The binder covers the edge of a β-sandwich on a galectin from Myrmicinae ants, a surface formed mainly by the target's first and last strands. Every effect on binding described here is estimated from modeled structures, and neither the structures nor the effects have been tested experimentally.

Target sequence: MTVDIGSKFRVGARLFIAGRLKLLPHSFYVNLQKGKAIYPHPVIPLHLNPRFLYGTSAPYVVMNCWNNGVWSHEERHQGHLSWMPGRDFLLTIRCEYEGYTIWLGNKMIGEFKHRLQSSIADTLRISGDVVLYQLSMSYA

Starting minibinder, 64 residues: MEEMIIIVMSKNPLIRKSQKPLIEKVRRIMKKKPGFTEKIVDYKDYTLRIFEADGEDLLDEIFK

Co-folded model of the target and the binder:
Amino acid sequence: MTVDIGSKFRVGARLFIAGRLKLLPHSFYVNLQKGKAIYPHPVIPLHLNPRFLYGTSAPYVVMNCWNNGVWSHEERHQGHLSWMPGRDFLLTIRCEYEGYTIWLGNKMIGEFKHRLQSSIADTLRISGDVVLYQLSMSYA
Amino acid sequence: MEEMIIIVMSKNPLIRKSQKPLIEKVRRIMKKKPGFTEKIVDYKDYTLRIFEADGEDLLDEIFK
Repeated sequence: MTVDIGSKFRVGARLFIAGRLKLLPHSFYVNLQKGKAIYPHPVIPLHLNPRFLYGTSAPYVVMNCWNNGVWSHEERHQGHLSWMPGRDFLLTIRCEYEGYTIWLGNKMIGEFKHRLQSSIADTLRISGDVVLYQLSMSYA
Repeated sequence: MEEMIIIVMSKNPLIRKSQKPLIEKVRRIMKKKPGFTEKIVDYKDYTLRIFEADGEDLLDEIFK
């Protein structure tokens, strides 16, 4: 799913993603990106990639950015995550001054310092093993 | 402050009917605010209903 958000996801903005994990998920991702392209990769200030690997290991979250044709240094969060296959979730991304904070329900599950200016992203892309119900965003 | 709500429109008629109360509530609340827009956008594999309006705490009012 790809949505034009017009460079509005700047400091102070919040994105709420309501959906459900498929019953046997591998992964999904959320991109804050410049433009609608898939390949070659556009500039991606935030790539957020929850991984479930068909339940073969504990879930974890990978975060990175894409610029100048390469992935940057990967950050992982492997703490206790309350993702449940086949269950509804509320995933929140907050654009803070120093970086993005990632929330699952009421618990912060990760953070990612800005490596690219957040206003570069004008497009939201979500793909993978989810059924999306609703997206909500507040911005200044 | 600007707020946006995007509802992913189901292709299943029964589920689409069940989405109607939320759509009507969102429209009712946001329609009264400055800058209100509502649009339907068709993509290859999905259809979106997109609401925008200027306001404060509209999301809290709609989803409380």

The binder's first strand pairs with the target's last: Glu2, Met4, Ile6 and Val8 form backbone hydrogen bonds with target Tyr139, Met137, Leu135 and Tyr133, respectively. Binder Tyr46, in a loop, and Leu48, in the third strand, rest on target Met1. From the binder's second helix, Leu59 meets target Phe16 and Ser136, and Phe63 meets target Gln134. Each step alters the parent sequence, meaning the best design so far, and only an improvement is carried forward.

Is it true that a variant with Val8 to Ala and Leu59 to Tyr binds about as well as the parent sequence? True, by prediction, so the parent stays. Ala8 keeps its backbone bond and touches target Leu132, but no longer packs against target Met1 or Tyr133. Tyr59 loses target Phe16. New polar contacts, including a salt bridge from binder Asp57 to target Arg14, may compensate.

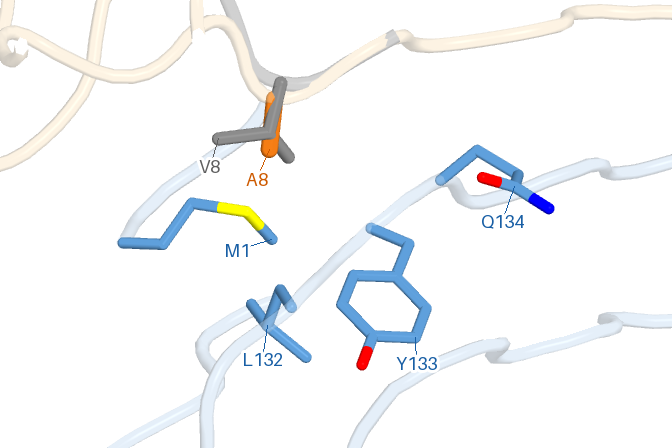
Val8 to Ala, with the old side chain gray, the new one orange, and target Met1, Leu132 and Tyr133 blue. Only one of the repeated predictions is pictured each time, with dashes for its possible hydrogen bonds; some don't hold up in repeat predictions, and the text doesn't count them.

How would you describe the impact of Glu2 to Tyr, Ile6 to Phe, Tyr43 to Phe and Tyr46 to Met on binding? Negative, the model suggests. Uncharged Tyr2 gives up a salt bridge to target Lys8, and Phe43, lacking a hydroxyl, trades a hydrogen bond to the backbone of target Thr2 for packing. Phe6 and Met46 keep their partners, so the polar losses may contribute.

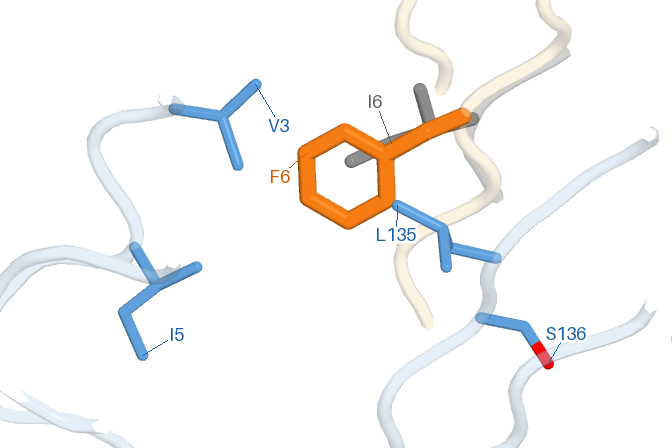
Ile6 to Phe beside target Val3, Ile5 and Leu135.

Do Met1 to Tyr and Met4 to Tyr damage binding? They do; predicted binding suffers. Binder position 1 loses its faint contact with the target's tail. Tyr4 reaches target Lys8 but loses the backbone bond to target Met137, while binder Ile6 leaves target Val3. The ring may be too bulky for the paired strands.

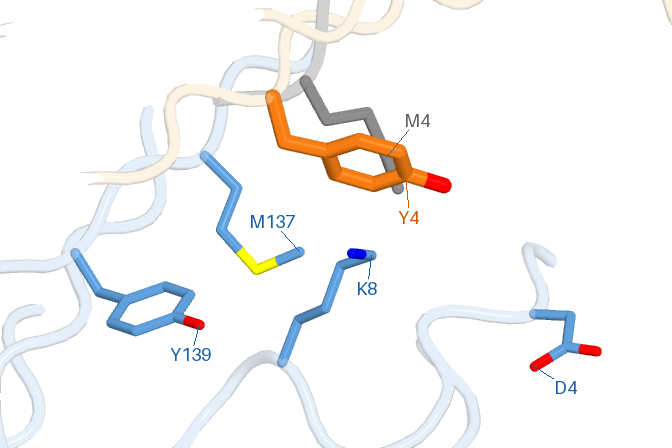
Met4 to Tyr near target Lys8, Met137 and Tyr139.

Does a variant with Met4 to Ile, Val8 to Leu and Glu52 to Thr bind more tightly than the parent sequence? No, it is predicted to bind far less tightly. It cannot be placed reliably, so its contacts are unknown. Glu52, in the third strand, only grazes the target in the parent, making the two reshaped pairing residues the likelier causes.

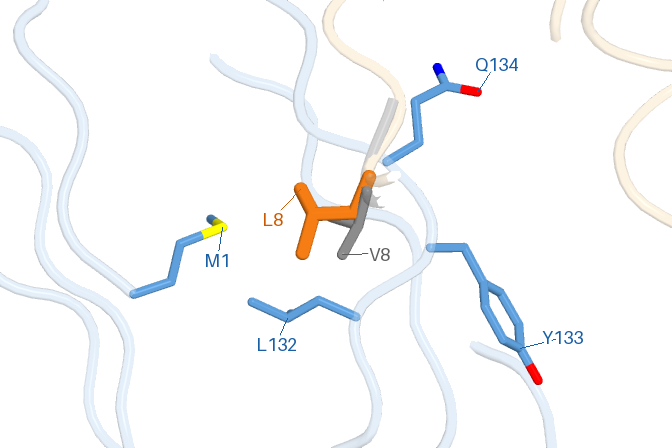
Val8 to Leu with target Met1, Leu132 and Tyr133.

Do Tyr46 to Lys and Leu48 to Glu leave binding intact? No, they severely impair modeled binding, and the binder's position becomes uncertain. Both original side chains cover target Met1, and charged groups, which prefer water, probably make poor partners for that nonpolar residue.

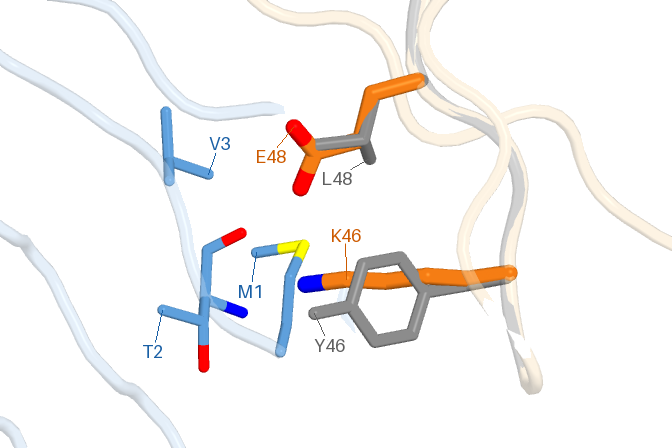
Tyr46 to Lys and Leu48 to Glu, overlaid on the parent's pose, near target Met1, Thr2 and Val3.

True or false: Leu48 to Met, Glu52 to Pro and Leu59 to Asn leave binding about equal? False; computed binding is far worse, with no dependable arrangement of the complex. Proline lacks the backbone hydrogen that strand pairing uses and may disturb the binder's sheet. Asparagine plausibly suits target Phe16 less than leucine does, while the effect of Met48 cannot be separated.

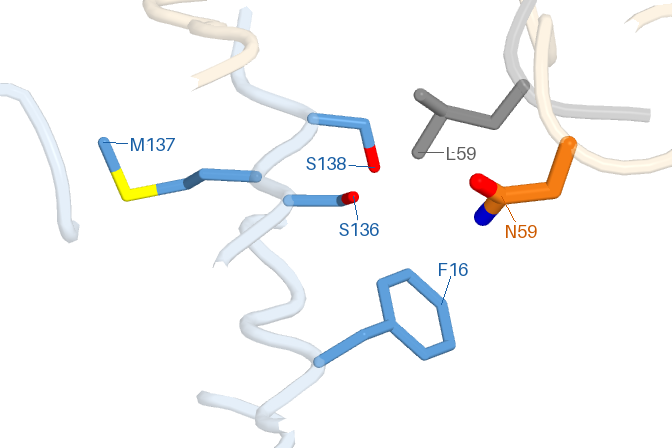
Leu59 to Asn, overlaid on the parent's pose, near target Phe16 and Ser136.

What impact do Leu22 to Val, Tyr46 to Trp, Leu48 to Glu and Phe63 to Leu have on binding? A negative one is expected. Position 22, in the first helix, remains marginal, and Trp46 and Glu48 still touch target Met1. Leu63, however, only brushes target Gln134. That reduced packing, or the charge beside the methionine, could be responsible.

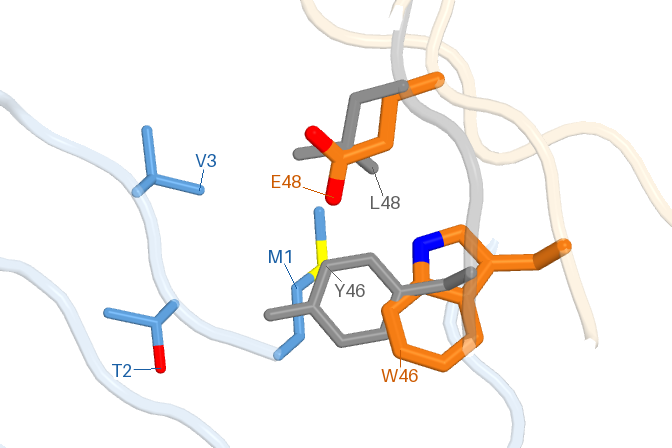
Leu48 to Glu and Tyr46 to Trp beside target Met1, Thr2 and Val3.

Is binding damaged by Ile6 to Ser, Leu59 to Ser and Phe63 to Ser? It is; predicted binding suffers greatly, and no trustworthy complex emerges. In the parent, these side chains cover target Val3, Leu135, Phe16, Ser136 and Gln134. Small, polar serines presumably cannot bury that surface.

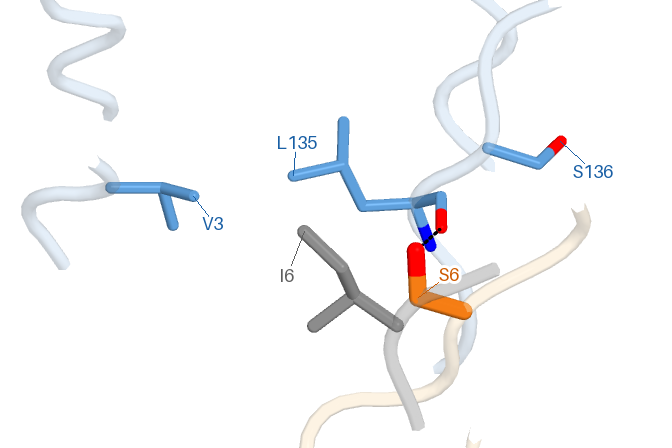
Ile6 to Ser with target Val3, Leu135 and Ser136.

Do Met1 to His and Leu48 to Phe make binding tighter? No, the prediction is for much weaker binding, with a placement too uncertain to read contacts from. Binder Met1 hardly engages the target in the parent, whereas Leu48 lies against target Met1, so a poorly fitting ring at 48 is a reasonable guess.

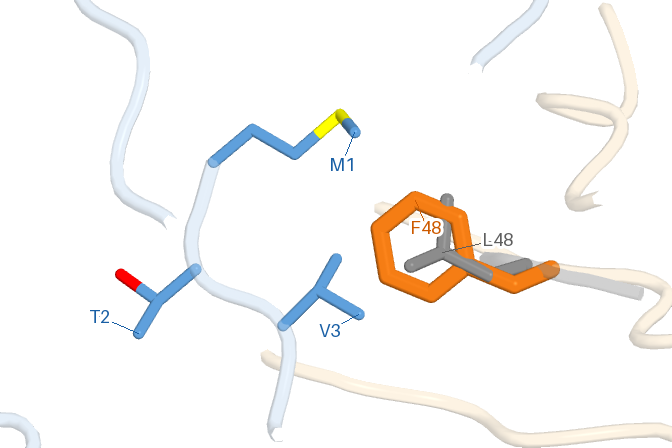
Leu48 to Phe near target Met1, Thr2 and Val3.

Does binding stay intact after Ile5 to Leu, Val8 to Ala, Tyr43 to His and Tyr46 to His? No, modeled binding is impaired, and the new contacts are unresolved. The parent's Val8, Tyr43 and Tyr46 all hold target Met1 or Thr2. Ala8 is tolerated in the first step, but changing all three may loosen that grip too much.

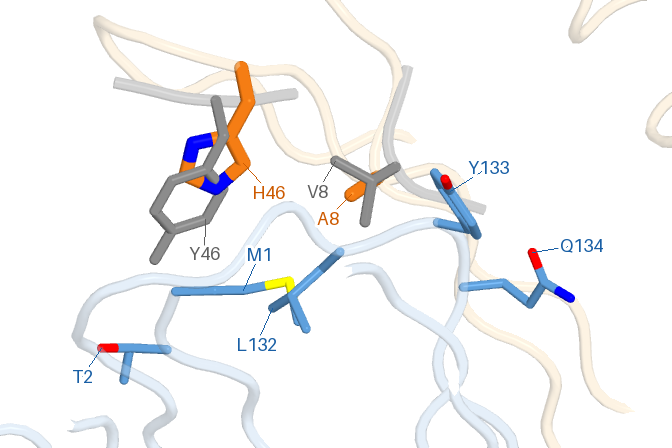
Val8 to Ala and Tyr46 to His with target Met1, Thr2, Leu132 and Tyr133.

Is it true that Ile5 to Val and Glu52 to Arg leave binding about the same? False; the variant is predicted to bind better and becomes the parent sequence. Val5, like isoleucine, only skims the target. Arg52 turns a marginal position into a hydrogen bond with the backbone of target Asp4, while binder Met4 gains target Ile5 and binder Leu59 gains target Ser138. These gains apparently outweigh binder Glu2 losing its hold on target Lys8 and Tyr139, though neither replacement can be credited alone.

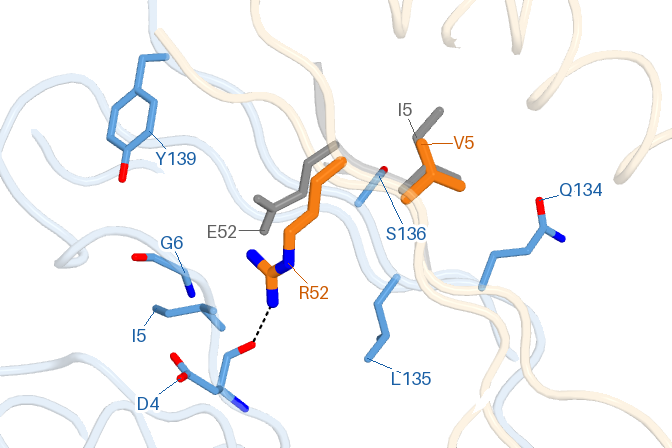
Glu52 to Arg and Ile5 to Val with target Asp4, Leu135, Ser136 and Tyr139.

How would you describe the effect of Met1 to Asp, Arg52 to Tyr and Leu59 to Trp on binding? Negative, according to the prediction. Asp1 slips from target Tyr139, and Tyr52 loses the hydrogen bond to target Asp4. Trp59 reaches target Leu90 at the expense of target Ser138, and binder Glu2 regains its salt bridge, but these additions seem insufficient.

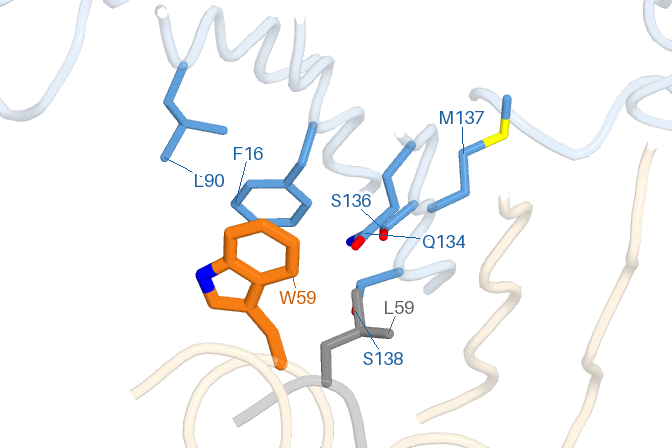
Leu59 to Trp among target Phe16, Leu90, Ser136 and Ser138.

Do Glu2 to Ala, Glu3 to Ala, Tyr43 to Phe and Leu59 to Ile harm binding? They don't; computed binding improves, and all four enter the parent sequence. Ala2 restores the backbone bond and packing with target Tyr139, although Ala3 and Phe43 make little or no contact. Ile59 keeps target Phe16 and Ser136 and exchanges Ser138 for Met137. Fuller strand pairing may explain the gain, but no replacement is isolated.

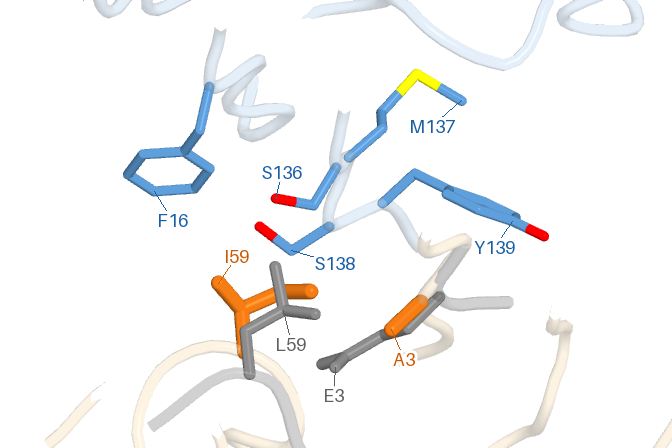
Leu59 to Ile and Glu3 to Ala near target Phe16, Ser136, Met137 and Ser138.

Does a variant with Ala2 to Phe, Met4 to Tyr, Ile6 to Phe and Val8 to Lys bind more tightly? No, far less tightly in the model. The backbone bonds survive, but Tyr4 stops packing against target Met137, and Lys8 against target Tyr133. The contacts hardly explain so large a drop; crowding and a charge among nonpolar neighbors are possible causes.

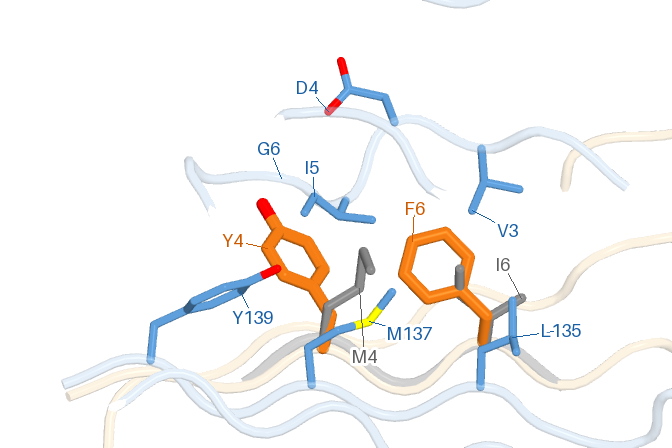
Met4 to Tyr and Ile6 to Phe with target Val3, Gly6, Leu135 and Met137.

Do Ala2 to Glu, Ala3 to Glu, Val8 to Phe and Ile59 to Phe leave binding intact? No, predicted binding falls sharply. Glu2 loses target Tyr139, though Glu3 bonds to that residue's backbone, and Phe59 retains only target Phe16. Phe8 adds target Leu135, but binder Leu48 leaves target Met1 and binder Met4 stops packing against target Met137. The rings may displace their neighbors.

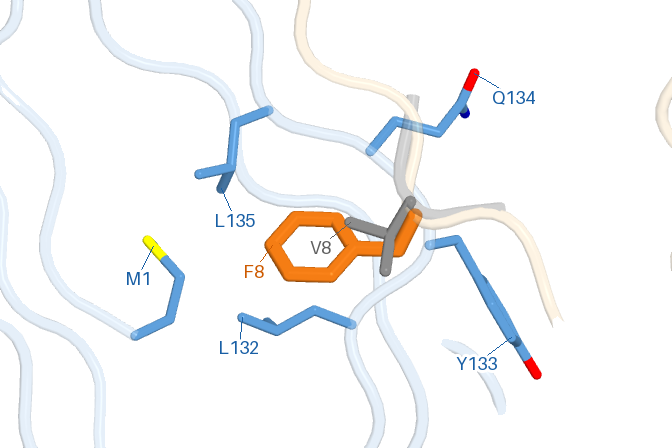
Val8 to Phe among target Met1, Leu132, Tyr133 and Leu135.

True or false: a variant with Ala2 to Glu, Val5 to Ile, Val8 to Phe and Ile59 to Leu binds about as well as the parent sequence? False; it is expected to bind far worse. Three replacements restore starting residues and lose no contacts, with Glu2 even bridging to target Lys8. Phe8 again reaches target Leu135 while binder Leu48 loses target Met1. The repetition casts suspicion on the ring, although the reversions may also undo earlier gains.

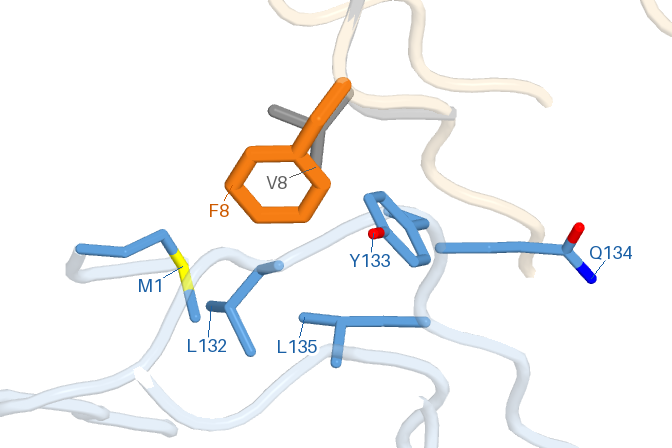
Val8 to Phe beside target Met1, Tyr133, Gln134 and Leu135.

What is the impact of Met30 to Leu, Glu56 to Lys and Phe63 to Met on binding? Positive, by prediction, and all three are kept. Positions 30, in the first helix, and 56, in a loop, have no lasting target contact before or after. Flexible Met63 lies against target Phe16 and Leu90 instead of Gln134, which binder Val5 now covers. This nonpolar fit is the most visible explanation, though the other replacements could act indirectly.

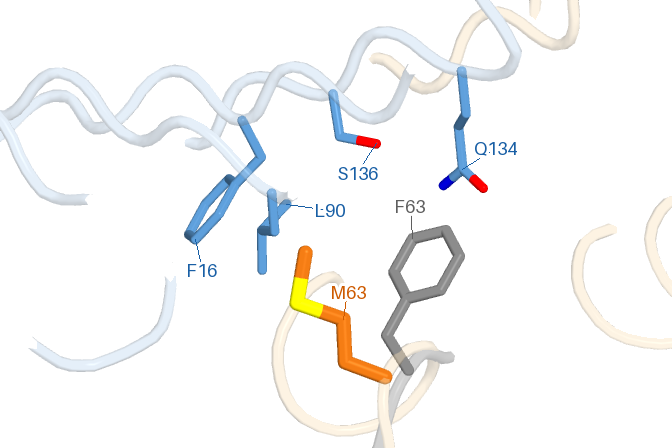
Phe63 to Met with target Phe16, Leu90 and Gln134.

That variant is the best overall, predicted to bind far better than the start: MAAMVIIVMSKNPLIRKSQKPLIEKVRRILKKKPGFTEKIVDFKDYTLRIFRADGKDLIDEIMK

It carries Ala2, Ala3, Val5, Leu30, Phe43, Arg52, Lys56, Ile59 and Met63. In its confidently modeled interface, binder Arg52 now hydrogen bonds to target Tyr139, and binder Asp60 forms a salt bridge with target Arg14.

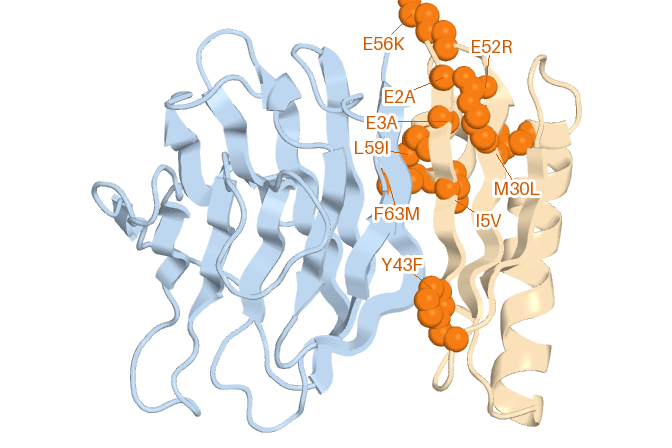
The final complex, with the target pale blue, the binder pale orange, and side chains that differ from the start as orange spheres.

For this target, the predictions favor a binder strand paired along target Tyr133 to Tyr139 and carrying small or medium nonpolar side chains: Ala2, Met4, Ile6 and Val8. They favor covering target Met1 with binder Tyr46 and Leu48, and meeting the patch around target Phe16 and Leu90 with nonaromatic, hydrophobic Ile59 and Met63. At the rim, binder Arg52 offers a long hydrogen bond donor, whereas a salt bridge to target Lys8 appears dispensable.

The predictions disfavor aromatic rings at binder positions 2, 4 and 6, side chains larger than valine at 8, departures from leucine at 48, proline at 52, and small polar or charged residues on the nonpolar patches. Because every step combines replacements, these preferences are inferences, firmest where a pattern recurs. Across them, a side chain that fits without displacing its neighbors appears more useful than one that simply touches more of the target.